A binder for this TrkA family potassium uptake protein from Haloplanus has to solve a problem of mixed chemistry. The site is a largely helical surface where leucine, valine and alanine side chains lie among acids and arginines. Covering the nonpolar parts can favor binding, but cutting the neighboring charges off from water carries a cost.

The target sequence is: MKIRSLRRSTDETTDDGSGVDFCVLGGGPVAAAIARSLHADGHLVTAVDEGSDGAADHRVVRGDPTDLQQLAAADIGDGSTVIVATPRDERNLLLAQLVRTHFGVADVVVRVNDPDRHDVVAAAGHDPFCVSTALSTALVDELTRPVRENA

The starting design, a 71-residue minibinder, is: SDEEIIKLFKERLELGAEVAKKKNNPKLLEKFYEFQLEAFKLYAEYHDFEEEEVEDFEKELREIVEKAMKQ

In silico complex, binder last:
């Protein structure tokens, strides 16, 4: 991916050239874990979180992510990936629609808690990620490994 | 603006209705309608919409679903 990185780097003719790699919208343990993992991997990350106490290594904009002023503070650029990861599916759909409308972001990944809503989010033009499917798949894979250390 | 958000909700439902129709999946369309309405009601709550305004918009979304089902 060096060529893609160099192309992105040399072609940072995005409007301000300073947008984050990832913006994680929402609070709660899943959103926080995503932001921490992306930051630990070396990405430039901003989280928008209502309940943050400021104990994060990445940048946190405190506030309600449905407030456009809070989203404007998140340094979202057109090359950014926005990850909408609150625990409420309807809030995630609202946030995804707000972000696409106001920031022109091409990559919006939407947390879906109810697997029946996966195709709905896809039909709305977003990139769904179903946490219940991901969790169940990972757990079943772990439980059915040929060799287990303990549990 | 509220007007832009209202327009966005309608446009996204119309796009979702086209997808549900192509898949011949009326349950998908009904689920999308319910989900869009839930998301709009959250927006309306944050922006102090009157109950009548929410009911009017709910009717507009229902009309979109009904038109899609008739085609």
């Amino acid at each position: 991916m060096k060529i893609r990185s160099l192309r992105r780097s040399t072609d940072e003719t995005t409007d301000d050239g300073s947008g984050v790699d990832f913006c994680v919208l929402g609070g709660g343990p899943v959103a926080a874990a995503i932001a921490r993992s992306l930051h630990a991997d070396g990405h430039l990350v901003t989280a928008v979180d209502e309940g943050s106490d400021g104990a994060a290594d990445h940048r946190v904009v405190r506030g309600d992510p449905t407030d456009l002023q809070q989203l404007a503070a998140a340094d979202i650029g057109d090359g950014s990936t926005v990850i909408v990861a609150t625990p409420r599916d309807e809030r995630n759909l609202l946030l995804a629609q707000l972000v696409r409308t106001h920031f022109g972001v091409a990559d919006v990944v939407v947390r879906v808690n109810d697997p029946d809503r996966h195709d709905v989010v896809a039909a709305a033009g977003h990139d769904p990620f179903c946490v219940s499917t991901a969790l169940s798949t990972a757990l079943v894979d772990e439980l059915t490994r040929p060799v287990r250390e303990n549990a | 603006s509220d007007e832009e958000i209202i327009k966005l909700f309608k446009e996204r439902l119309e796009l979702g209705a086209e997808v549900a129709k192509k898949k011949n999946n009326p349950k998908l369309l009904e689920k999308f309608y319910e989900f869009q309405l839930e998301a709009f009601k959250l927006y309306a709550e944050y922006h102090d919409f009157e109950e009548e305004e929410v009911e009017d918009f709910e009717k507009e979304l229902r009309e979109i679903v009904e038109k899609a089902m008739k085609q």

All structures and outcomes here are computed by a model, so they are plausible but untested by experiment. The binder meets the target with its first two helices. Every substitution is in the binder, and each mutant is compared with the parent, the best design up to that point.

## Substitutions across both helices

What does I5Y/R12S/F35I/E38Q do? It ranks worse, and the model cannot place it reliably on the target. In the parent, binder I5 rests on target L98, R12 hydrogen-bonds to the backbone of target A124, F35 covers target L93 and V120, and E38 pairs with target R117. With all of these changed together, none can be singled out.

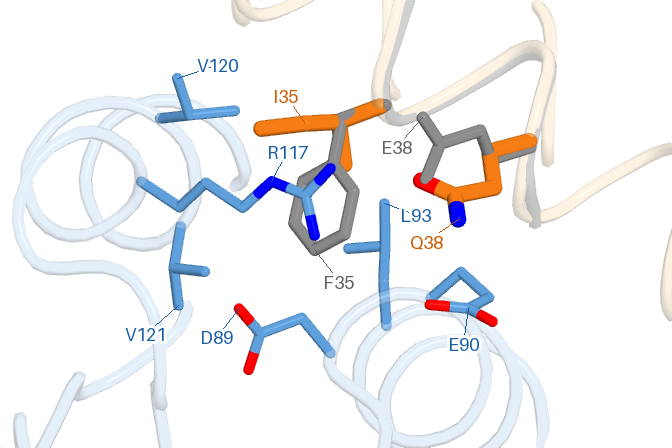
F35I and E38Q laid onto the parent's pose near target E90, L93, R117 and V120, with old side chains gray, new ones orange and target residues blue. These views use one predicted model apiece and draw its polar contacts as dashes; the text counts only contacts that most of the models share.

## Asparagine and valine in helix 1

How does K7N/G16V fare? Predicted affinity increases sharply. Binder G16 only grazes target A123, whereas valine settles against both A123 and A124. Binder L15 also gains contact with target A124, and F32 with target L93. Position 7 has no steady contact either way, so filling the space over the target's small alanines is the likelier explanation, though it is not tested alone. This mutant becomes the parent.

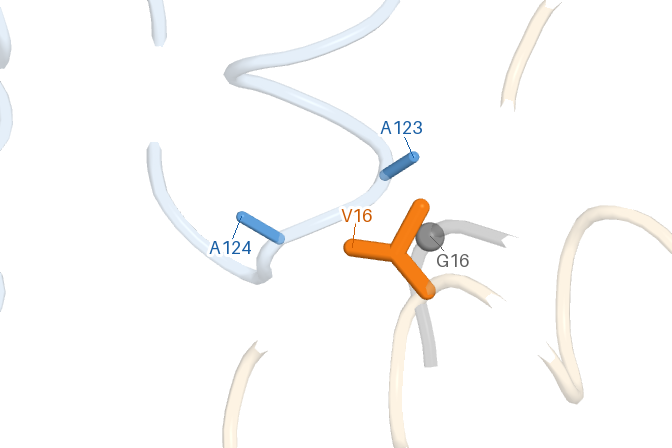
G16V beside target A123 and A124.

## Larger rings and lysines

What happens with R12Y/F32W/E38K/Y46K? The mutant is less likely to bind, by the model. The new rings add contacts, and binder K46 forms salt bridges with target E50 and D64. However, binder K38 turns an attraction to target R117 into a like-charge encounter, and binder Q36 loses its hydrogen bond to target Q97. These losses may outweigh the gains.

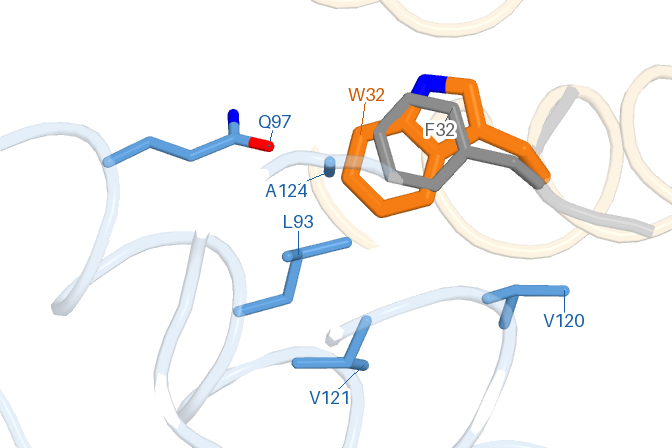
F32W among target L93, Q97, V120 and A124.

## Exchanging two leucines

Does L8S/L28R change the picture? It is predicted to diminish binding. Binder S8 gives up leucine's packing on target Q97 and hardly reaches T101. R28 gains a salt bridge to target D119 but leaves V120 and A123. An exposed ion pair is probably poor payment for the lost packing.

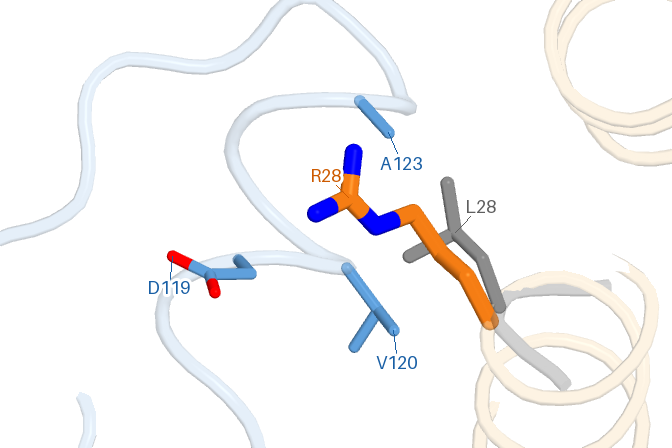
L28R near target D119, V120 and A123.

## Leucine at position 35

What about F35L alone? Predicted affinity increases. In the middle of helix 2, leucine keeps phenylalanine's contacts with target D89, E90, L93 and R117 and gives up V120. The contacts do not explain the gain, although a smaller nonpolar group may sit more comfortably among these charges. F35L is carried forward.

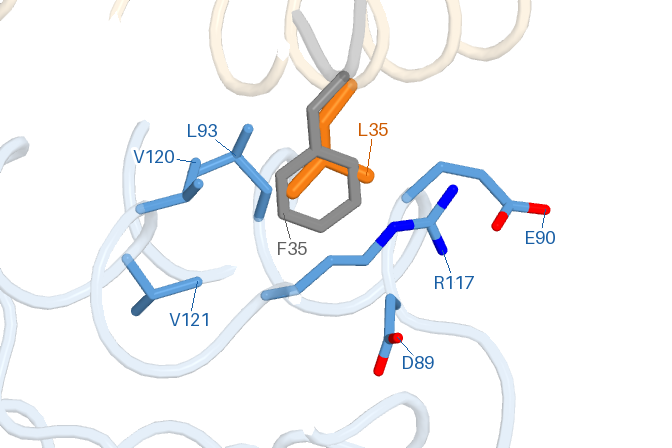
F35L with target D89, E90, L93, R117 and V120.

## Two tyrosines, a valine and an arginine

Where does F9Y/L28V/K31R/F32Y rank? Far worse than the parent. Binder Y9 shifts from target L94 to Q97, the shorter V28 only brushes target V120 and A123, and R31 stays on V120. Y32 gains a hydrogen bond to target Q97 while binder Q36 loses its own, and binder L42 leaves target L94. Thinner coverage of the nonpolar surface is a plausible cause.

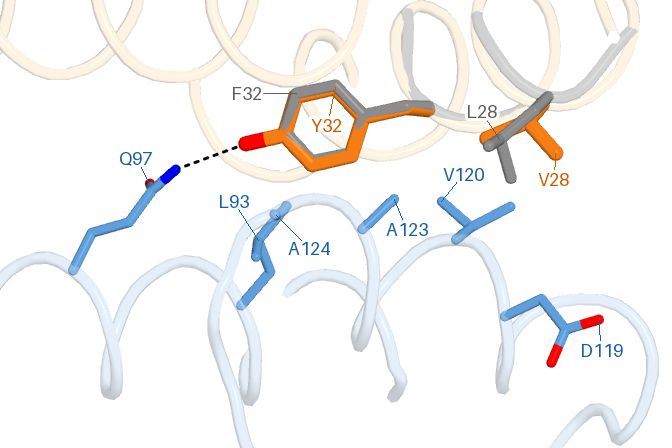
F32Y and L28V near target L93, Q97, V120 and A123.

## Reshaping the face of helix 2

What comes of L8I/L28Y/F32A/L35Q? Predicted affinity decreases steeply, and no trustworthy binding arrangement emerges. F32A removes the ring that spans target L93, V120 and A124, while L35Q puts a polar amide where leucine meets target L93. Either could be costly, but the changes at binder positions 8 and 28 may contribute too.

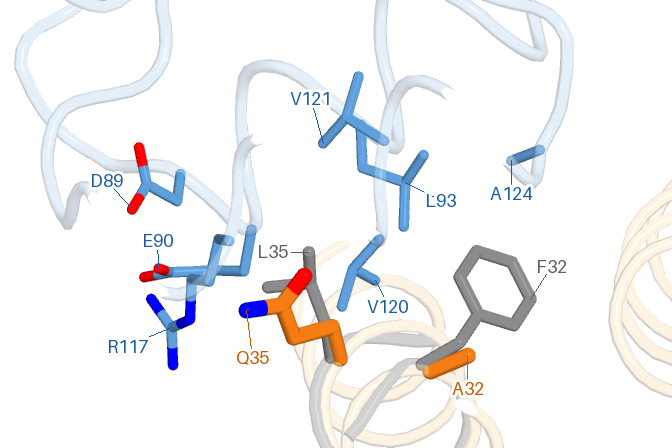
L35Q and F32A laid onto the parent's pose near target E90, L93, V120 and A124.

## The N-terminus and position 12

How does S1N/R12I compare? It ranks worse. Binder residue 1 makes only glancing contact before and after. I12 escapes the nearby positive charge of target R100 and packs on target Q97 and A124, but it cannot make arginine's hydrogen bond to the A124 backbone. Binder L15 also loses target A124. That bond may be worth the charge repulsion.

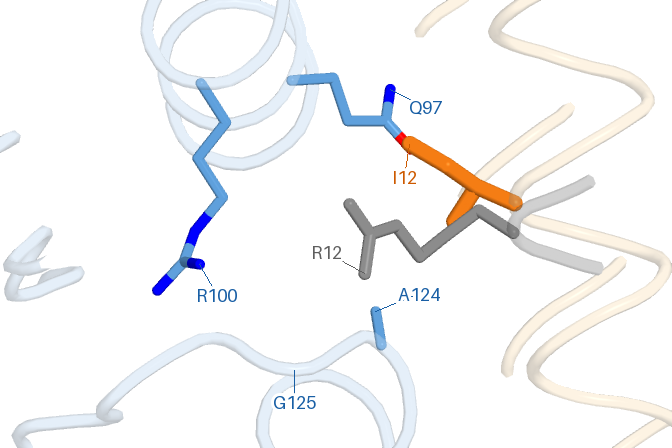
R12I beside target Q97, R100 and A124.

## Histidine and phenylalanine in helix 2

What is the effect of E38H/Y43F? This pair is predicted to diminish binding. Binder H38 still lies against target E90 and avoids acid-to-acid repulsion, but the salt bridge to target R117 disappears. F43 keeps target L94 and loses L98. Either loss could account for the result.

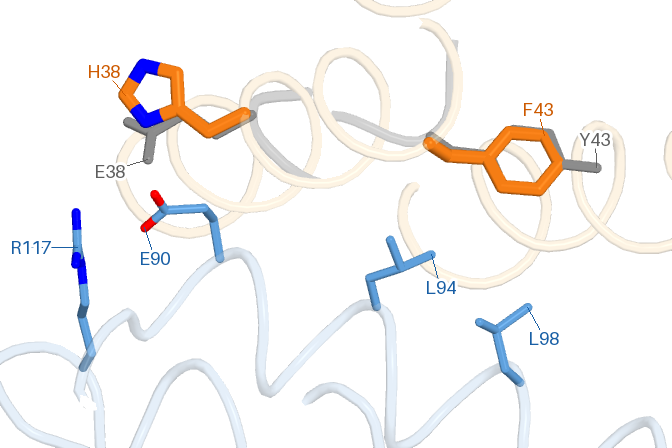
E38H and Y43F with target E90, L94, L98 and R117.

## More bulk at positions 5 and 39

What does the model make of I5F/A39L? It finds the mutant much less likely to bind and settles on no reliable pose. In the parent, binder I5 lies against target L98 and H102, and A39 against target L93 and L94. Both replacements are larger, so crowding is a reasonable guess.

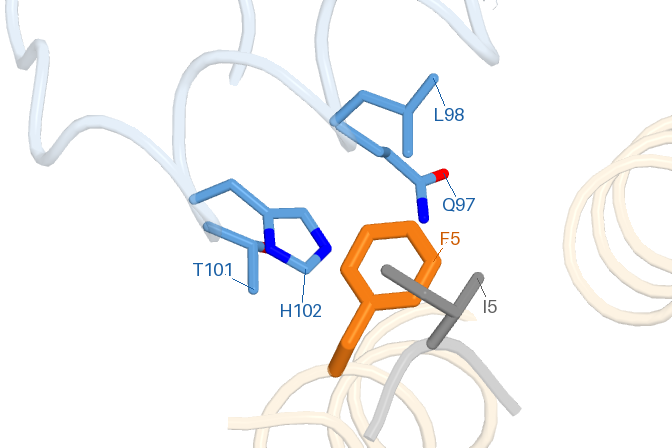
I5F near target Q97, L98, T101 and H102.

## Lysine at position 36

And Q36K by itself? Predicted affinity decreases greatly. Binder Q36 hydrogen-bonds to target Q97, whereas lysine makes only faint contact with Q97 and L93. Binder L28 also loses target A123. The substitution may be costly because it brings a long, charged side chain to the interface with no acid to pair with.

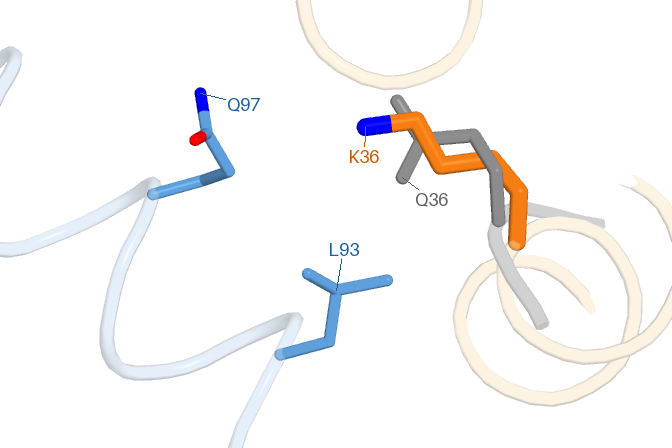
Q36K beside target L93 and Q97.

## Glutamate at position 35

How does L35E turn out? It ranks far worse, with no dependable placement on the target. Although target R117 is a possible partner, a glutamate here would also face the acids D89 and E90 and replace nonpolar contact with L93. Repulsion and the cost of burying a charge probably dominate.

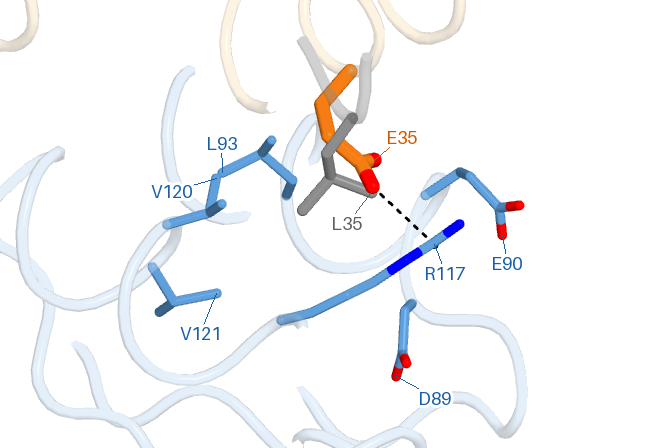
L35E among target D89, E90, L93 and R117.

## Valine at position 39

What follows from A39V? Predicted affinity decreases. Valine keeps alanine's contacts with target L93 and L94 and adds E90, but binder L35, one turn away, loses target D89. The extra bulk may disturb a close fit, and a branched valine is also less at home in a helix than alanine.

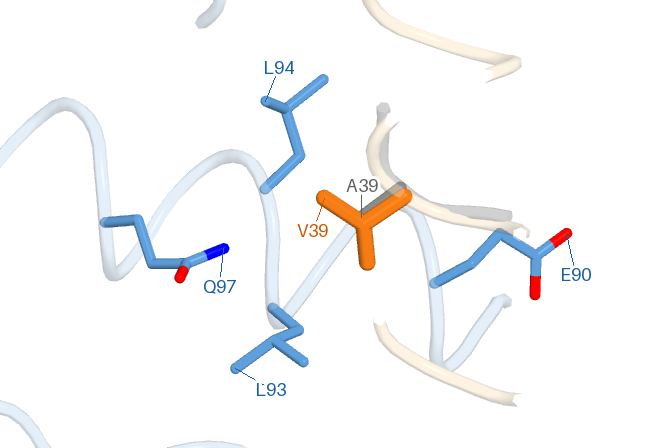
A39V against target E90, L93 and L94.

## Substitutions in helices 1 and 3

Where does L8Y/M69L land? It is predicted to boost binding. Binder L8 packs on target Q97, and tyrosine extends that contact to R100 and T101. A flat ring with a polar tip suits such a partly polar surface. Binder R12 also no longer sits close to target R100. Position 69, in helix 3, makes no lasting target contact, so Y8 is the more probable contributor. Both substitutions enter the parent.

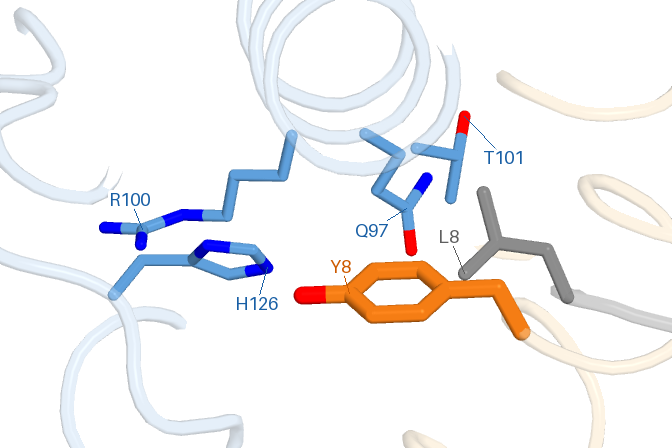
L8Y with target Q97, R100 and T101.

## Shorter polar side chains

What does Q36T/Y46N bring? Predicted affinity is essentially unchanged, and the parent stays. Binder T36 drops the hydrogen bond to target Q97, and N46 drops the contact with target T66. Neither interaction appears essential, which suggests that the trouble with Q36K lies more in the lysine than in the missing bond.

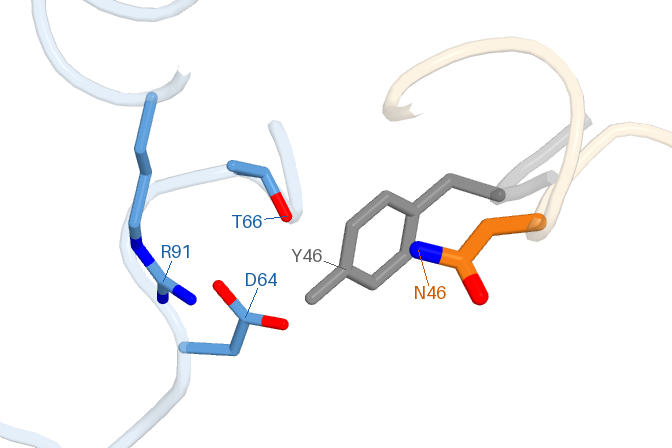
Y46N near target D64, T66 and R91.

## Along helix 1, and position 46

How do I5M/F9L/L15A/Y46S play out together? The mutant ranks about level with the parent and is not kept. Binder M5 adds target T101 to its contacts with Q97 and L98, and L9 stays on Q97. A15 loses target A124, and S46 loses target T66. These positions may be tolerant, or the gains and losses may cancel.

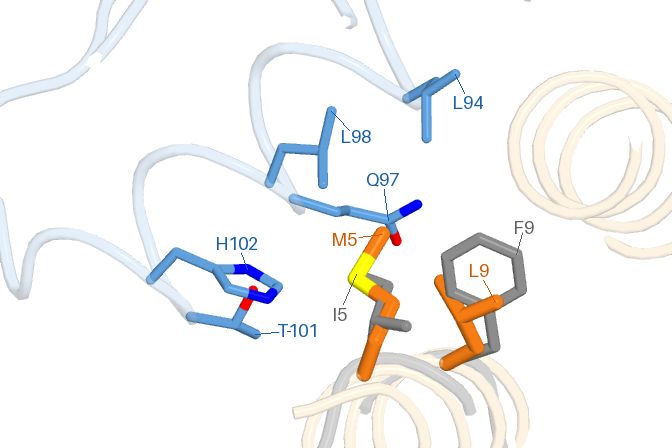
I5M and F9L near target L94, Q97, L98 and T101.

## Both ends of the interface

What results from E4I/F9M/A17S/Y46K? The model finds it more likely to bind. Binder I4 packs on target T101, which glutamate scarcely reaches, and K46 trades contact with target T66 for a salt bridge to D64. M9 touches the target more lightly than phenylalanine, and position 17 has no steady contact. The new packing and ion pair are plausible contributors, though Y46K also appears in an earlier mutant that ranks worse. All four substitutions are kept.

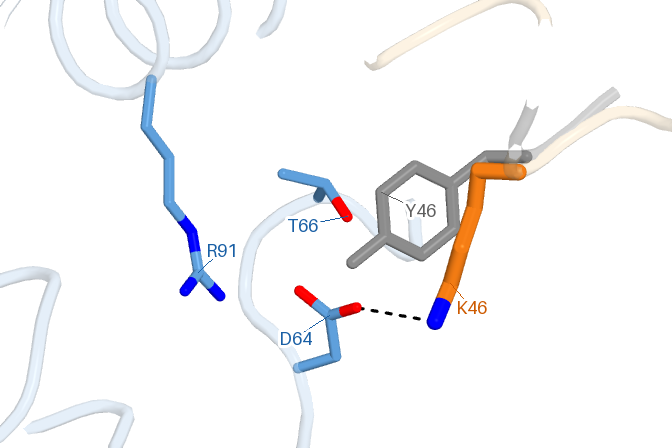
Y46K near target D64, T66 and R91.

## Proline and leucine in helix 2

What does L28P/A39L yield? It is predicted to diminish binding severely. Binder P28 keeps target V120 but loses D119 and A123, and proline can distort a helix. L39 adds target E90, as valine does, while binder F32 loses target L93 and K31 loses V120. Crowding at position 39 would fit every enlargement tried there, but proline may share the responsibility.

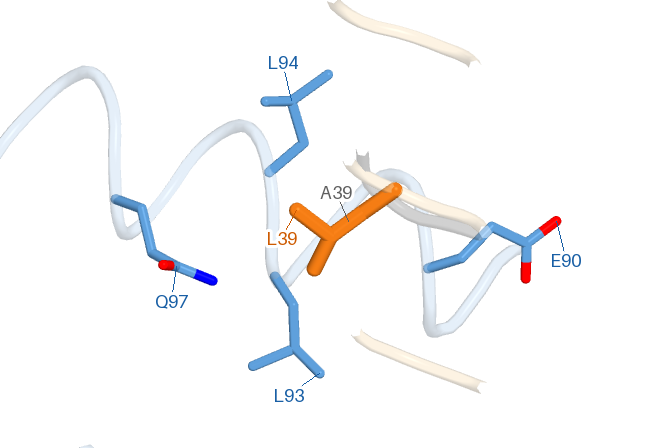
A39L against target E90, L93 and L94.

## What this target wants

The best design carries E4I/K7N/L8Y/F9M/G16V/A17S/F35L/Y46K/M69L. It ranks far better than the start, and its modelled interface is confident.

Its sequence is: SDEIIINYMKERLELVSEVAKKKNNPKLLEKFYELQLEAFKLYAEKHDFEEEEVEDFEKELREIVEKALKQ

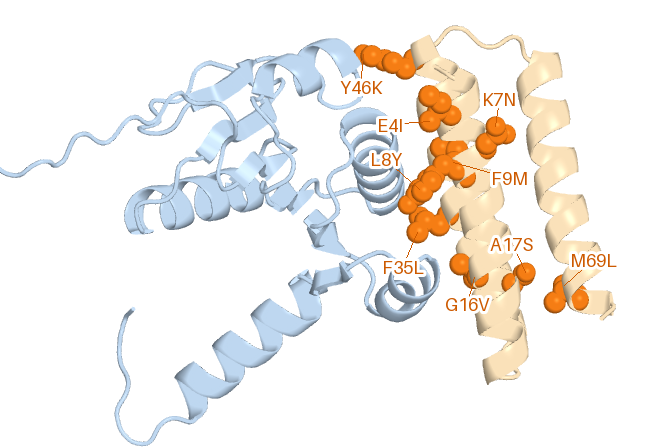
The final complex, with the target pale blue, the binder pale orange and side chains that differ from the start as orange spheres.

The predictions favor a nonpolar center with closely matched sizes. Binder V16, V19, L28 and F32 together cover target V120, A123 and A124. Binder L35, A39 and Y43 follow target L93, L94 and L98. Single substitutions give the clearest guidance: leucine is preferred to phenylalanine at position 35, and alanine to valine at position 39.

Around that center, the favored design has an aromatic Y8 and a nonpolar I4 by target T101, an R12 that hydrogen-bonds to the target A124 backbone, and a K46 facing target D64. Binder E38 is also retained, although its salt bridge to target R117 is absent from the final model. These preferences are less certain because they come from combined substitutions, and positions 9 and 46 appear to accept several side chains.

The model argues against an acid at binder position 35, lysine at 36 and extra bulk at 39, and every mutant that replaces L28, F32 or R12 ranks worse. Overall, it favors keeping the nonpolar center snug and placing charges at the rim, where they can reach a partner and stay in contact with water.